User: The target is ribosomal protein L6 of the Francisella tularensis 50S subunit, possibly just one domain of it, and the binder is a nanobody. Where do they meet?

Target sequence: NPVVIPRGVTIKFAAGNKVEVKGAKATLIKTFSTDVTFSVADNVATITPNNNSNNAVAQSGTARAILSNMVEGVSKGF

Starting nanobody: DVQLQESGGGLVQAGGSLRLSCAASGSVSSFDIMGWWRQAPGKEREFVARIYSDGGTDLADSVKGRFTISIDSAENTLALQMNRLKPEDTAVYYCFAVDYNTYWGQGTQVTVSS

A model of the two together, with the target as the first chain:
């Protein structure tokens, strides 16, 4: 399930799956499991497990939920 | 639009080495991440390696110690050095790059024979 990136929100990536989400209300930084890969296309972020293991699949779901909350928080506030 | 073109694939015997390259039409310095995924026949694609703009890297557990990822800024290319190759490394290898979008190459075949 992809995460929609609203206008005014930017996402940056750094080593170790450190993700910075910046929006009108806040900037949030979180480090995610390296068993997932973030990708961005057409203002949508997708979180893909790095393989089909149960752990990577579970980590991708967790990462998606957290990223969705971060995007909402930085754009709308908490 | 960014174009990515892989090269360096081929047939190699187990224990051998190959070096993959990925040429980018845009500057490699403009991407937050560049890296490699692979897909073996009949299997889902899987992550291989990525390199970040700060120079840090992540590698899949299955390739750690055998594969090295690097950027050649002068040639404007991403490289994957693959050593001690195994038959299970046989796959199509895809280059990818990320800025605020993700771009993919067409893939290059690597075949490791026993």
């Amino acid at each position: 399930n992809p995460v929609v990136i609203p206008r005014g929100v930017t996402i940056k990536f750094a080593a170790g799956n450190k993700v910075e989400v910046k929006g009108a209300k806040a900037t949030l930084i979180k480090t995610f499991s390296t068993d997932v890969t973030f990708s961005v296309a057409d203002n949508v972020a997708t979180i893909t497990p790095n393989n089909n293991s149960n752990n990577a699949v579970a980590q991708s779901g967790t990462a998606r939920a957290i990223l969705s909350n971060m995007v909402e928080g930085v754009s709308k506030g908490f | 639009d960014v174009q990515l073109q892989e090269s360096g694939g081929g047939l190699v015997q187990a224990g051998g080495s190959l070096r993959l390259s990925c040429a980018a039409s845009g500057s490699v310095s403009s991407f937050d991440i560049m890296g490699w995924w692979r897909q073996a026949p009949g299997k889902e694609r899987e992550f291989v390696a990525r390199i970040y703009s700060d120079g840090g890297t992540d590698l899949a557990d299955s390739v750690k110690g055998r594969f090295t990822i690097s950027i050649d800024s002068a040639e404007n290319t991403l490289a994957l050095q693959m050593n001690r190759l195994k038959p299970e490394d046989t796959a199509v290898y895809y280059c990818f790059a990320v800025d605020y979008n993700t771009y993919w190459g067409q893939g290059t075949q690597v075949t490791v024979s026993s």

Reply: The site consists mostly of strands, spanning roughly target Ile11 to Asn17, Thr34 to Asp42 and Thr48 to Asn50. All three CDR loops of the nanobody touch it, as do framework residues Trp37 and Phe47. Numbering is sequential along each chain, with no antibody scheme. All structures and binding effects here are computed estimates, untested by experiment.

User: Each step builds on the baseline, the best design so far. Is the Y52D variant a stronger or weaker binder than the starting one?

Reply: Much weaker, by prediction. Binder Tyr52, in CDR2, rests against target Phe13, Ala14 and Ala15 and hydrogen-bonds to the side chain and backbone of Asn17. Aspartate is short and charged, so it probably cannot cover this nonpolar patch. The variant has no reliable modeled placement, and Tyr52 stays.

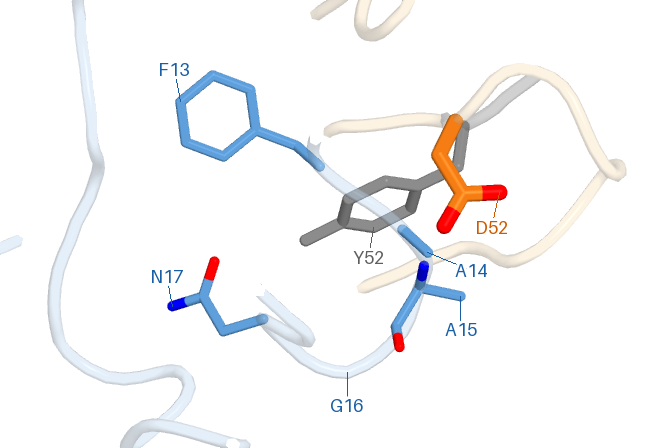
Y52D is overlaid on the earlier pose, with the old side chain gray, the new one orange and target Phe13 to Asn17 blue. Only one of the repeated predictions is pictured each time, with dashes for its possible hydrogen bonds; some don't hold up in repeat predictions, and the text doesn't count them.

User: How does Y52F look for binding?

Reply: Poor; predicted binding deteriorates sharply. Phenylalanine keeps the ring but lacks the hydroxyl, which suggests that the polar link to target Asn17 matters. The complex is too uncertain to read new contacts from, and the baseline stands.

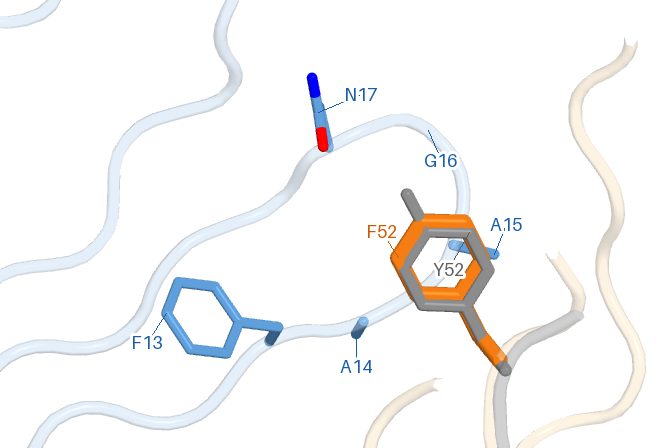
Y52F is shown beside target Phe13, Ala14, Ala15 and Asn17.

User: What is your best estimate of whether Y100F strengthens, weakens or preserves binding?

Reply: Preserves it, by this estimate. Binder Tyr100, in CDR3, only grazes target Val40, and phenylalanine brushes Val40, Ala41 and Asn43 just as lightly. This hydroxyl seems to contribute little, and the replacement is not adopted.

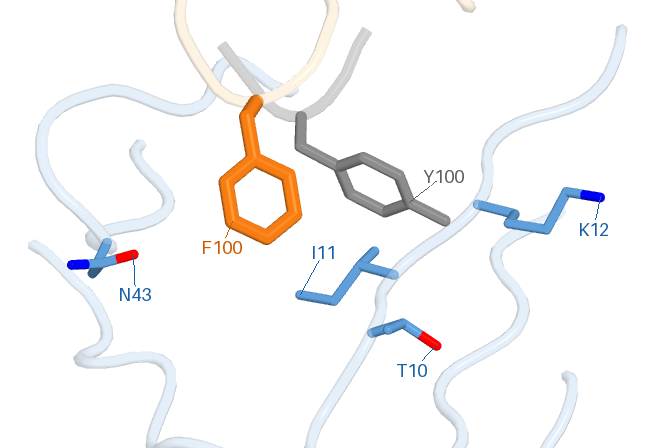
Y100F is shown with target Thr10, Ile11, Lys12 and Asn43.

User: Could R50Y weaken the interaction?

Reply: Yes, it is predicted to weaken it greatly. Binder Arg50, in CDR2, hydrogen-bonds to target Asn17 and Thr37 and to the backbone of Thr34 and Val36. Arginine donates hydrogen bonds in several directions, which a tyrosine hydroxyl presumably cannot match. No dependable pose emerges, so Arg50 remains.

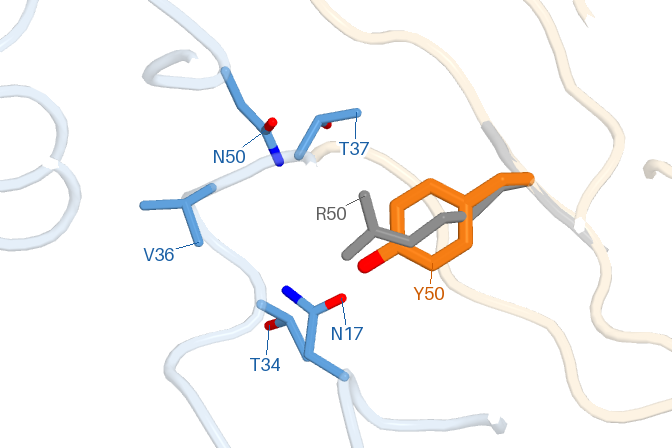
R50Y is overlaid on the earlier pose near target Asn17, Thr34, Val36 and Thr37.

User: What's the binding verdict on Y100L?

Reply: Indifferent: no real change is predicted. Leucine skims target Val40 and Ala41, staying as peripheral as tyrosine. Elsewhere, binder Asp58 trades its contact with target Thr34 for a hydrogen bond to the Gly16 backbone, while binder Arg50 and Tyr52 lose their respective bonds to the target backbone at Thr34 and Asn17. The baseline is unchanged.

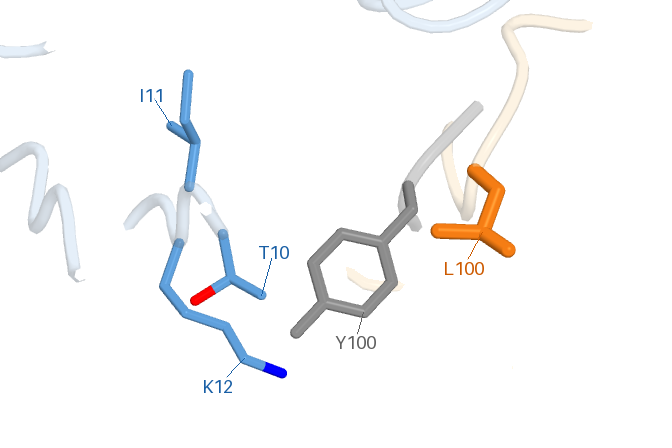
Y100L is shown with target Thr10, Ile11 and Lys12.

User: Is binding preserved in the Y100H variant?

Reply: Preserved and improved, according to the prediction. The smaller, more polar histidine ring makes only glancing contact with target Val40, Ala41 and Asp42. The shifts at binder Arg50, Tyr52 and Asp58 also occur with leucine, which brings no gain, so the contacts do not explain this result. Y100H enters the baseline.

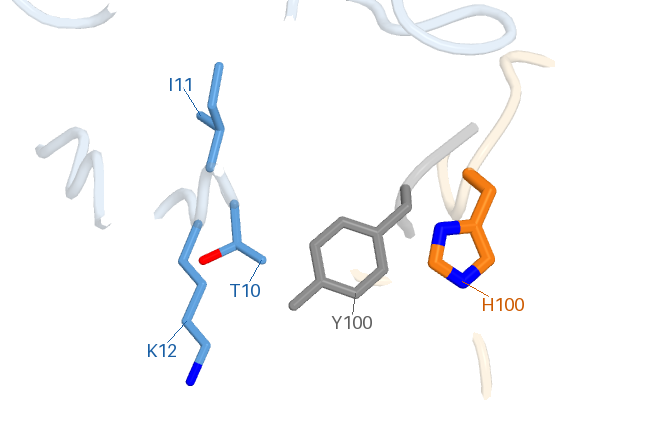
Y100H is shown with target Thr10, Ile11 and Lys12.

User: With binder His100 in place, is the Y52F variant stronger or weaker than the baseline?

Reply: Weaker, as modeled. The ring still lies against target Phe13, Ala14 and Ala15, but the hydrogen bond to Asn17 is gone. Binder Arg50 and Asp58 regain contact with target Thr34, apparently without compensating. Together with the earlier steps here, this suggests that the hydroxyl is needed alongside the ring. Tyrosine stays.

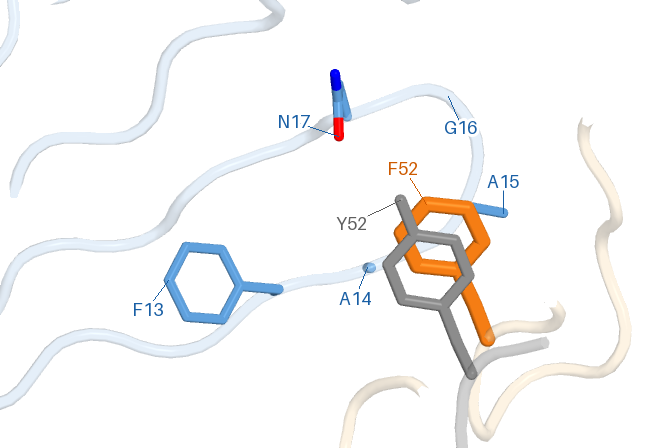
Y52F is shown against target Phe13 to Asn17.

User: How does R50W look for binding?

Reply: Poor; computed binding falls steeply. In this baseline, binder Arg50 bonds to target Asn17, Thr37 and the Val36 backbone. Tryptophan is bulky and rigid, probably a bad match for those scattered polar partners. The variant cannot be placed with confidence and is dropped.

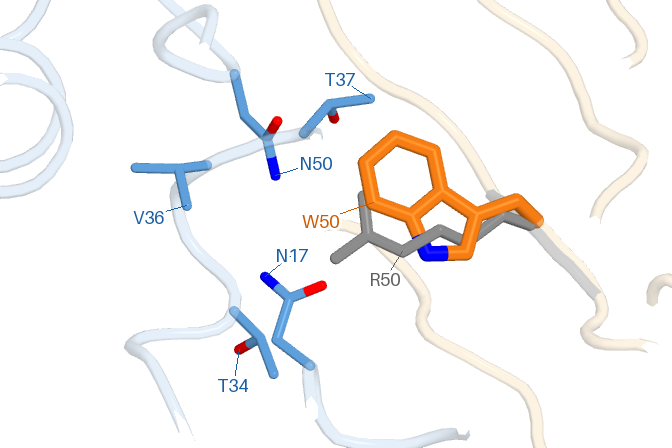
R50W is overlaid on the earlier pose near target Asn17, Thr34, Val36 and Thr37.

User: Would you estimate that R50M strengthens, weakens or preserves binding?

Reply: Weakens it greatly, by this estimate. Methionine is long and flexible like arginine, but cannot donate hydrogen bonds to target Asn17, Val36 or Thr37. The pose is again unresolved, though ring bulk alone now seems unlikely to explain the losses at this position. The baseline keeps arginine.

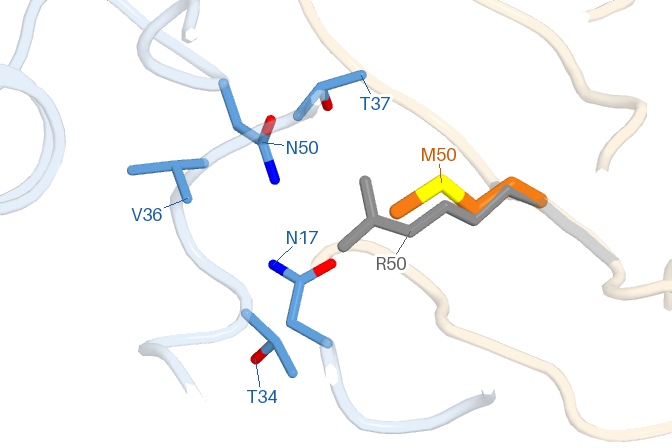
R50M is overlaid on the earlier pose near target Asn17, Thr34, Val36 and Thr37.

User: Could I33Y weaken the interaction?

Reply: Unlikely; it is expected to strengthen it. Binder Ile33, in CDR1, leans on target Phe13. Tyrosine keeps that contact and adds a hydrogen bond to the target backbone at Phe38, plausibly because its ring suits the aromatic neighbor while its hydroxyl reaches the strand beyond. Binder Asp32 also gains packing and a backbone bond with target Phe13, and binder Asp58 moves from target Gly16 back to Thr34. I33Y joins Y100H in the baseline.

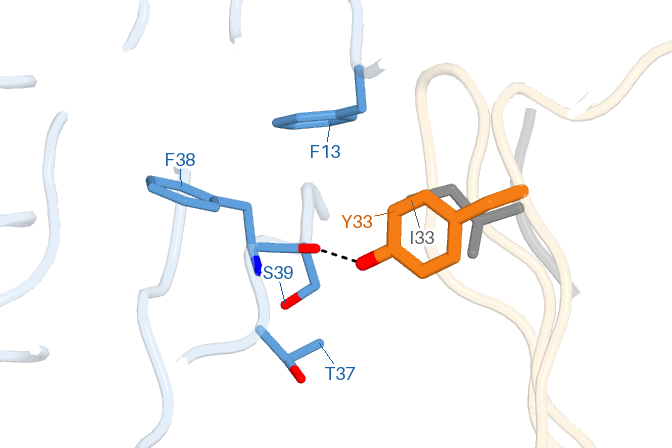
I33Y is shown with target Phe13, Thr37, Phe38 and Ser39.

User: What's the binding verdict on T102I?

Reply: Unfavorable: much weaker predicted binding. Binder Thr102, in CDR3, sits against target Ser39 and hydrogen-bonds to the Val40 backbone through its own backbone and its side chain. Isoleucine touches target Ser39 and Ala41 but loses this bonding, even the main-chain pairing. It branches like threonine, so the missing hydroxyl or the added bulk is the likely cause. Binder Asp32 also lets go of target Phe13. Threonine stays.

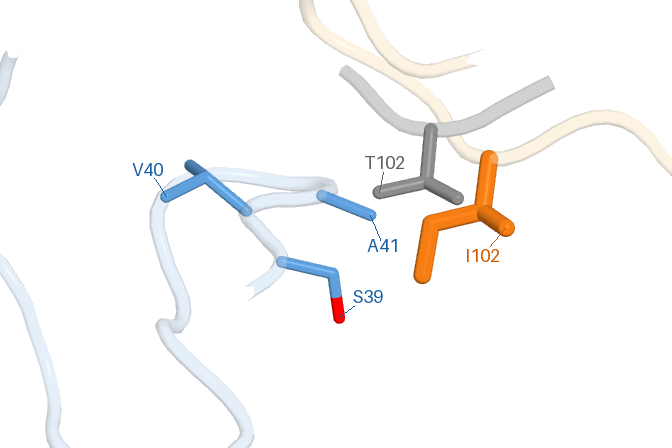
T102I is shown beside target Ser39, Val40 and Ala41.

User: Is binding preserved in the R50K variant?

Reply: No, it is predicted to be greatly reduced. Lysine retains the positive charge and the bond to target Asn17, but loses those to Thr37 and the backbone of Thr34 and Val36. Charge alone therefore seems insufficient. Arginine's broad guanidinium group probably bridges these target segments in a way none of its replacements can, and it is retained.

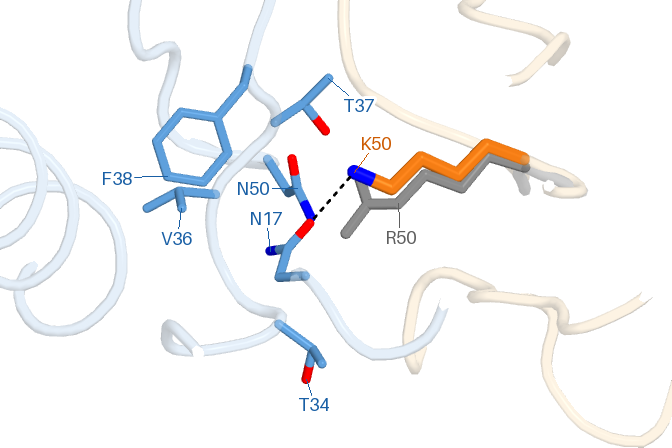
R50K is shown among target Asn17, Thr34, Val36, Thr37 and Phe38.

User: Is the Y33L variant a stronger or weaker binder than the baseline?

Reply: Weaker, by prediction. Leucine still meets target Phe13 but cannot bond to the Phe38 backbone. Binder Asp32 also loses its hold on target Phe13, and binder Val98 its contact with target Ser39. As with the original isoleucine, nonpolar contact alone appears to offer less than a ring with a polar tip. Tyrosine remains.

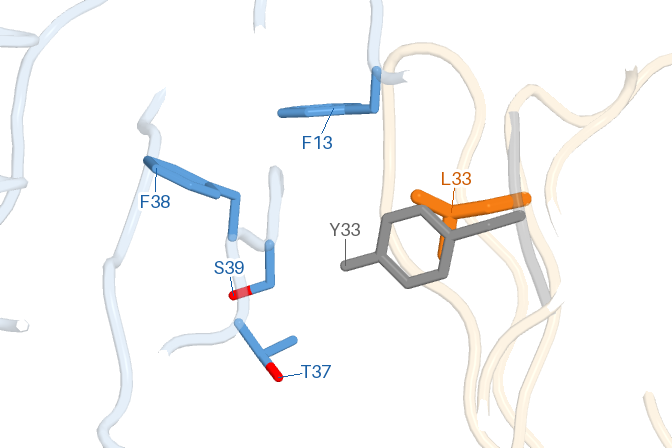
Y33L is shown with target Phe13, Thr37, Phe38 and Ser39.

User: How does T102L look for binding?

Reply: Poor; modeled binding deteriorates severely. Leucine hardly reaches target Ser39, Val40 and Ala41, and the hydrogen bonds to Val40 vanish. Farther away, binder Asp32 releases target Phe13, and binder Tyr52 loses its bond to target Asn17. Like isoleucine, leucine suggests that close pairing with this strand calls for a small polar side chain. The baseline holds.

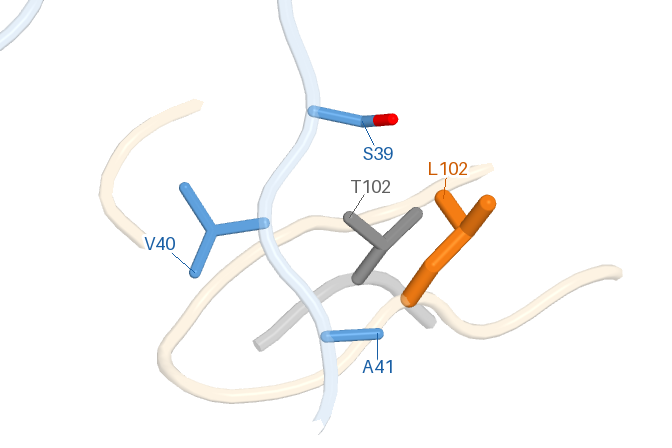
T102L is shown beside target Ser39, Val40 and Ala41.

User: By your best estimate, does V98S strengthen, weaken or preserve binding?

Reply: Weakens it, as computed. Binder Val98, in CDR3, nestles against target Phe13 and Ser39, whereas serine only brushes Ser39 and Val40. A smaller, polar side chain probably leaves the target's aromatic ring less well covered. Among other shifts, binder Asp32 again loses target Phe13. Valine is kept.

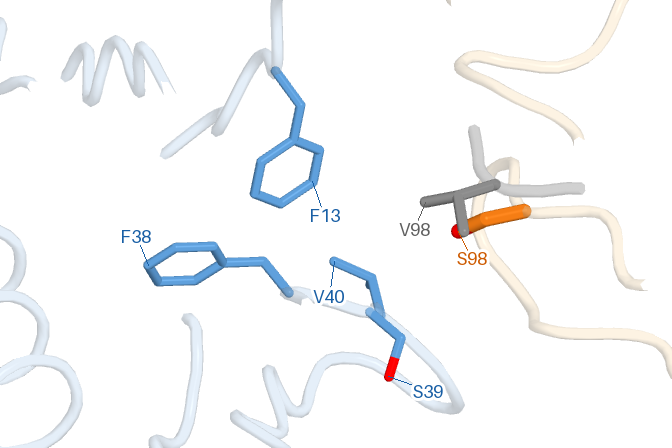
V98S is shown with target Phe13, Phe38, Ser39 and Val40.

User: Could D58H weaken the interaction?

Reply: Unlikely; the prediction is that it strengthens it. Binder Asp58, in CDR2, touches target Thr34, and histidine keeps that contact while adding a hydrogen bond to the same residue's backbone. Its ring can donate to a backbone carbonyl, which charged aspartate cannot, and this may account for the gain. Binder Tyr33 also picks up contact with target Thr37. D58H is carried into the baseline.

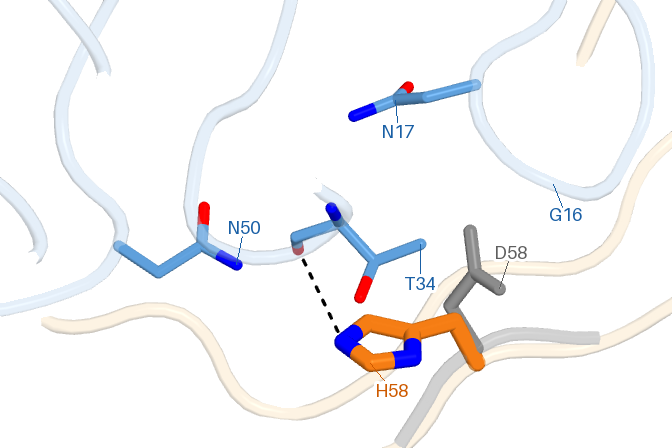
D58H is shown near target Gly16, Asn17, Thr34 and Asn50.

User: What's the binding verdict on H100Y, which restores the starting residue?

Reply: Indifferent: no real change is expected. Either ring merely grazes target Val40. Histidine's earlier advantage does not show in this background, so it may depend on the rest of the design. The baseline keeps His100.

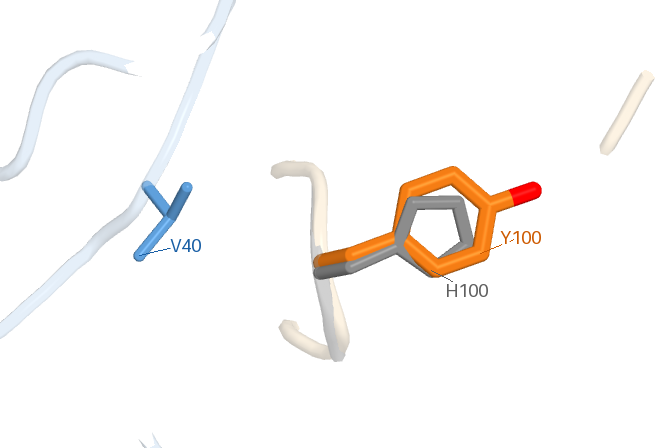
H100Y is shown beside target Val40.

User: Is binding preserved in the D32I variant?

Reply: No, predicted binding is reduced. Binder Asp32, in CDR1, forms a salt bridge with target Lys12 in the starting design, but in this baseline it touches Phe13 and bonds to its backbone. Isoleucine keeps only the packing. Binder Tyr33 also loses contact with target Phe13, and binder Arg50 and Asp54 lose their respective bonds to the target backbone at Thr34 and Ala15. Aspartate may help seat the surrounding loops, and it stays.

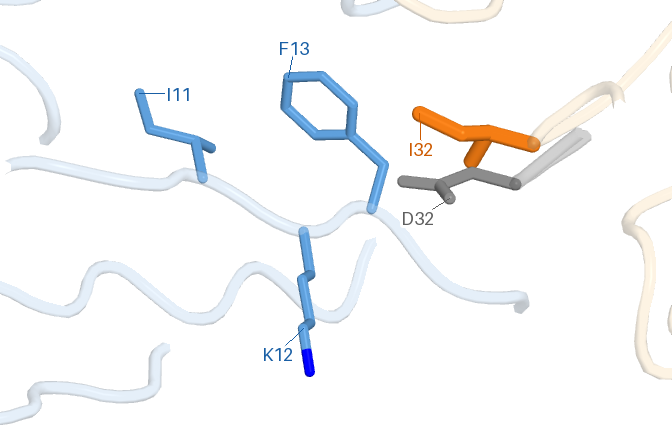
D32I is shown with target Ile11, Lys12 and Phe13.

User: Which design comes out best overall?

Reply: I33Y+D58H+Y100H, which has a confidently modeled interface and is predicted to bind far better than the start.

Final nanobody: DVQLQESGGGLVQAGGSLRLSCAASGSVSSFDYMGWWRQAPGKEREFVARIYSDGGTHLADSVKGRFTISIDSAENTLALQMNRLKPEDTAVYYCFAVDHNTYWGQGTQVTVSS

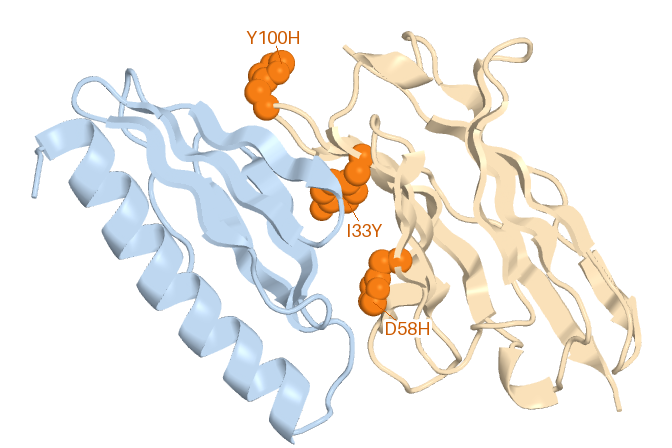
The whole final complex shows the target in pale blue and the binder in pale orange, with the I33Y+D58H+Y100H side chains as orange spheres.

User: What does this target want from a binder?

Reply: The predictions favor nonpolar cover for target Phe13, surrounded by hydrogen bonds, many of them to the target's backbone. Binder Tyr33, Tyr52 and Val98 supply that cover, and the tyrosines also reach target Phe38 and Asn17, respectively. Binder Arg50 bridges target Asn17 and the Thr34 to Thr37 stretch, while the binder's small, polar Thr102 pairs with the target strand at Val40. Every replacement tried for that arginine or threonine carries a large predicted cost.

Side chains that bond to target backbone are also favored at binder positions 32 and 58, here aspartate and histidine. Framework Trp37 contacts target Thr37 and Thr48, and framework Phe47 meets target Asn50, but no step tests their importance. Binder position 100 is peripheral and tolerates every residue tried.

The predictions argue against trading these hydrogen-bonding groups for purely nonpolar ones, or putting small polar residues at binder positions 52 and 98. They also caution against trusting resemblance: lysine for arginine at binder position 50 keeps the charge, and phenylalanine for tyrosine at 52 keeps the ring, yet each gives up hydrogen bonding that this site appears to reward.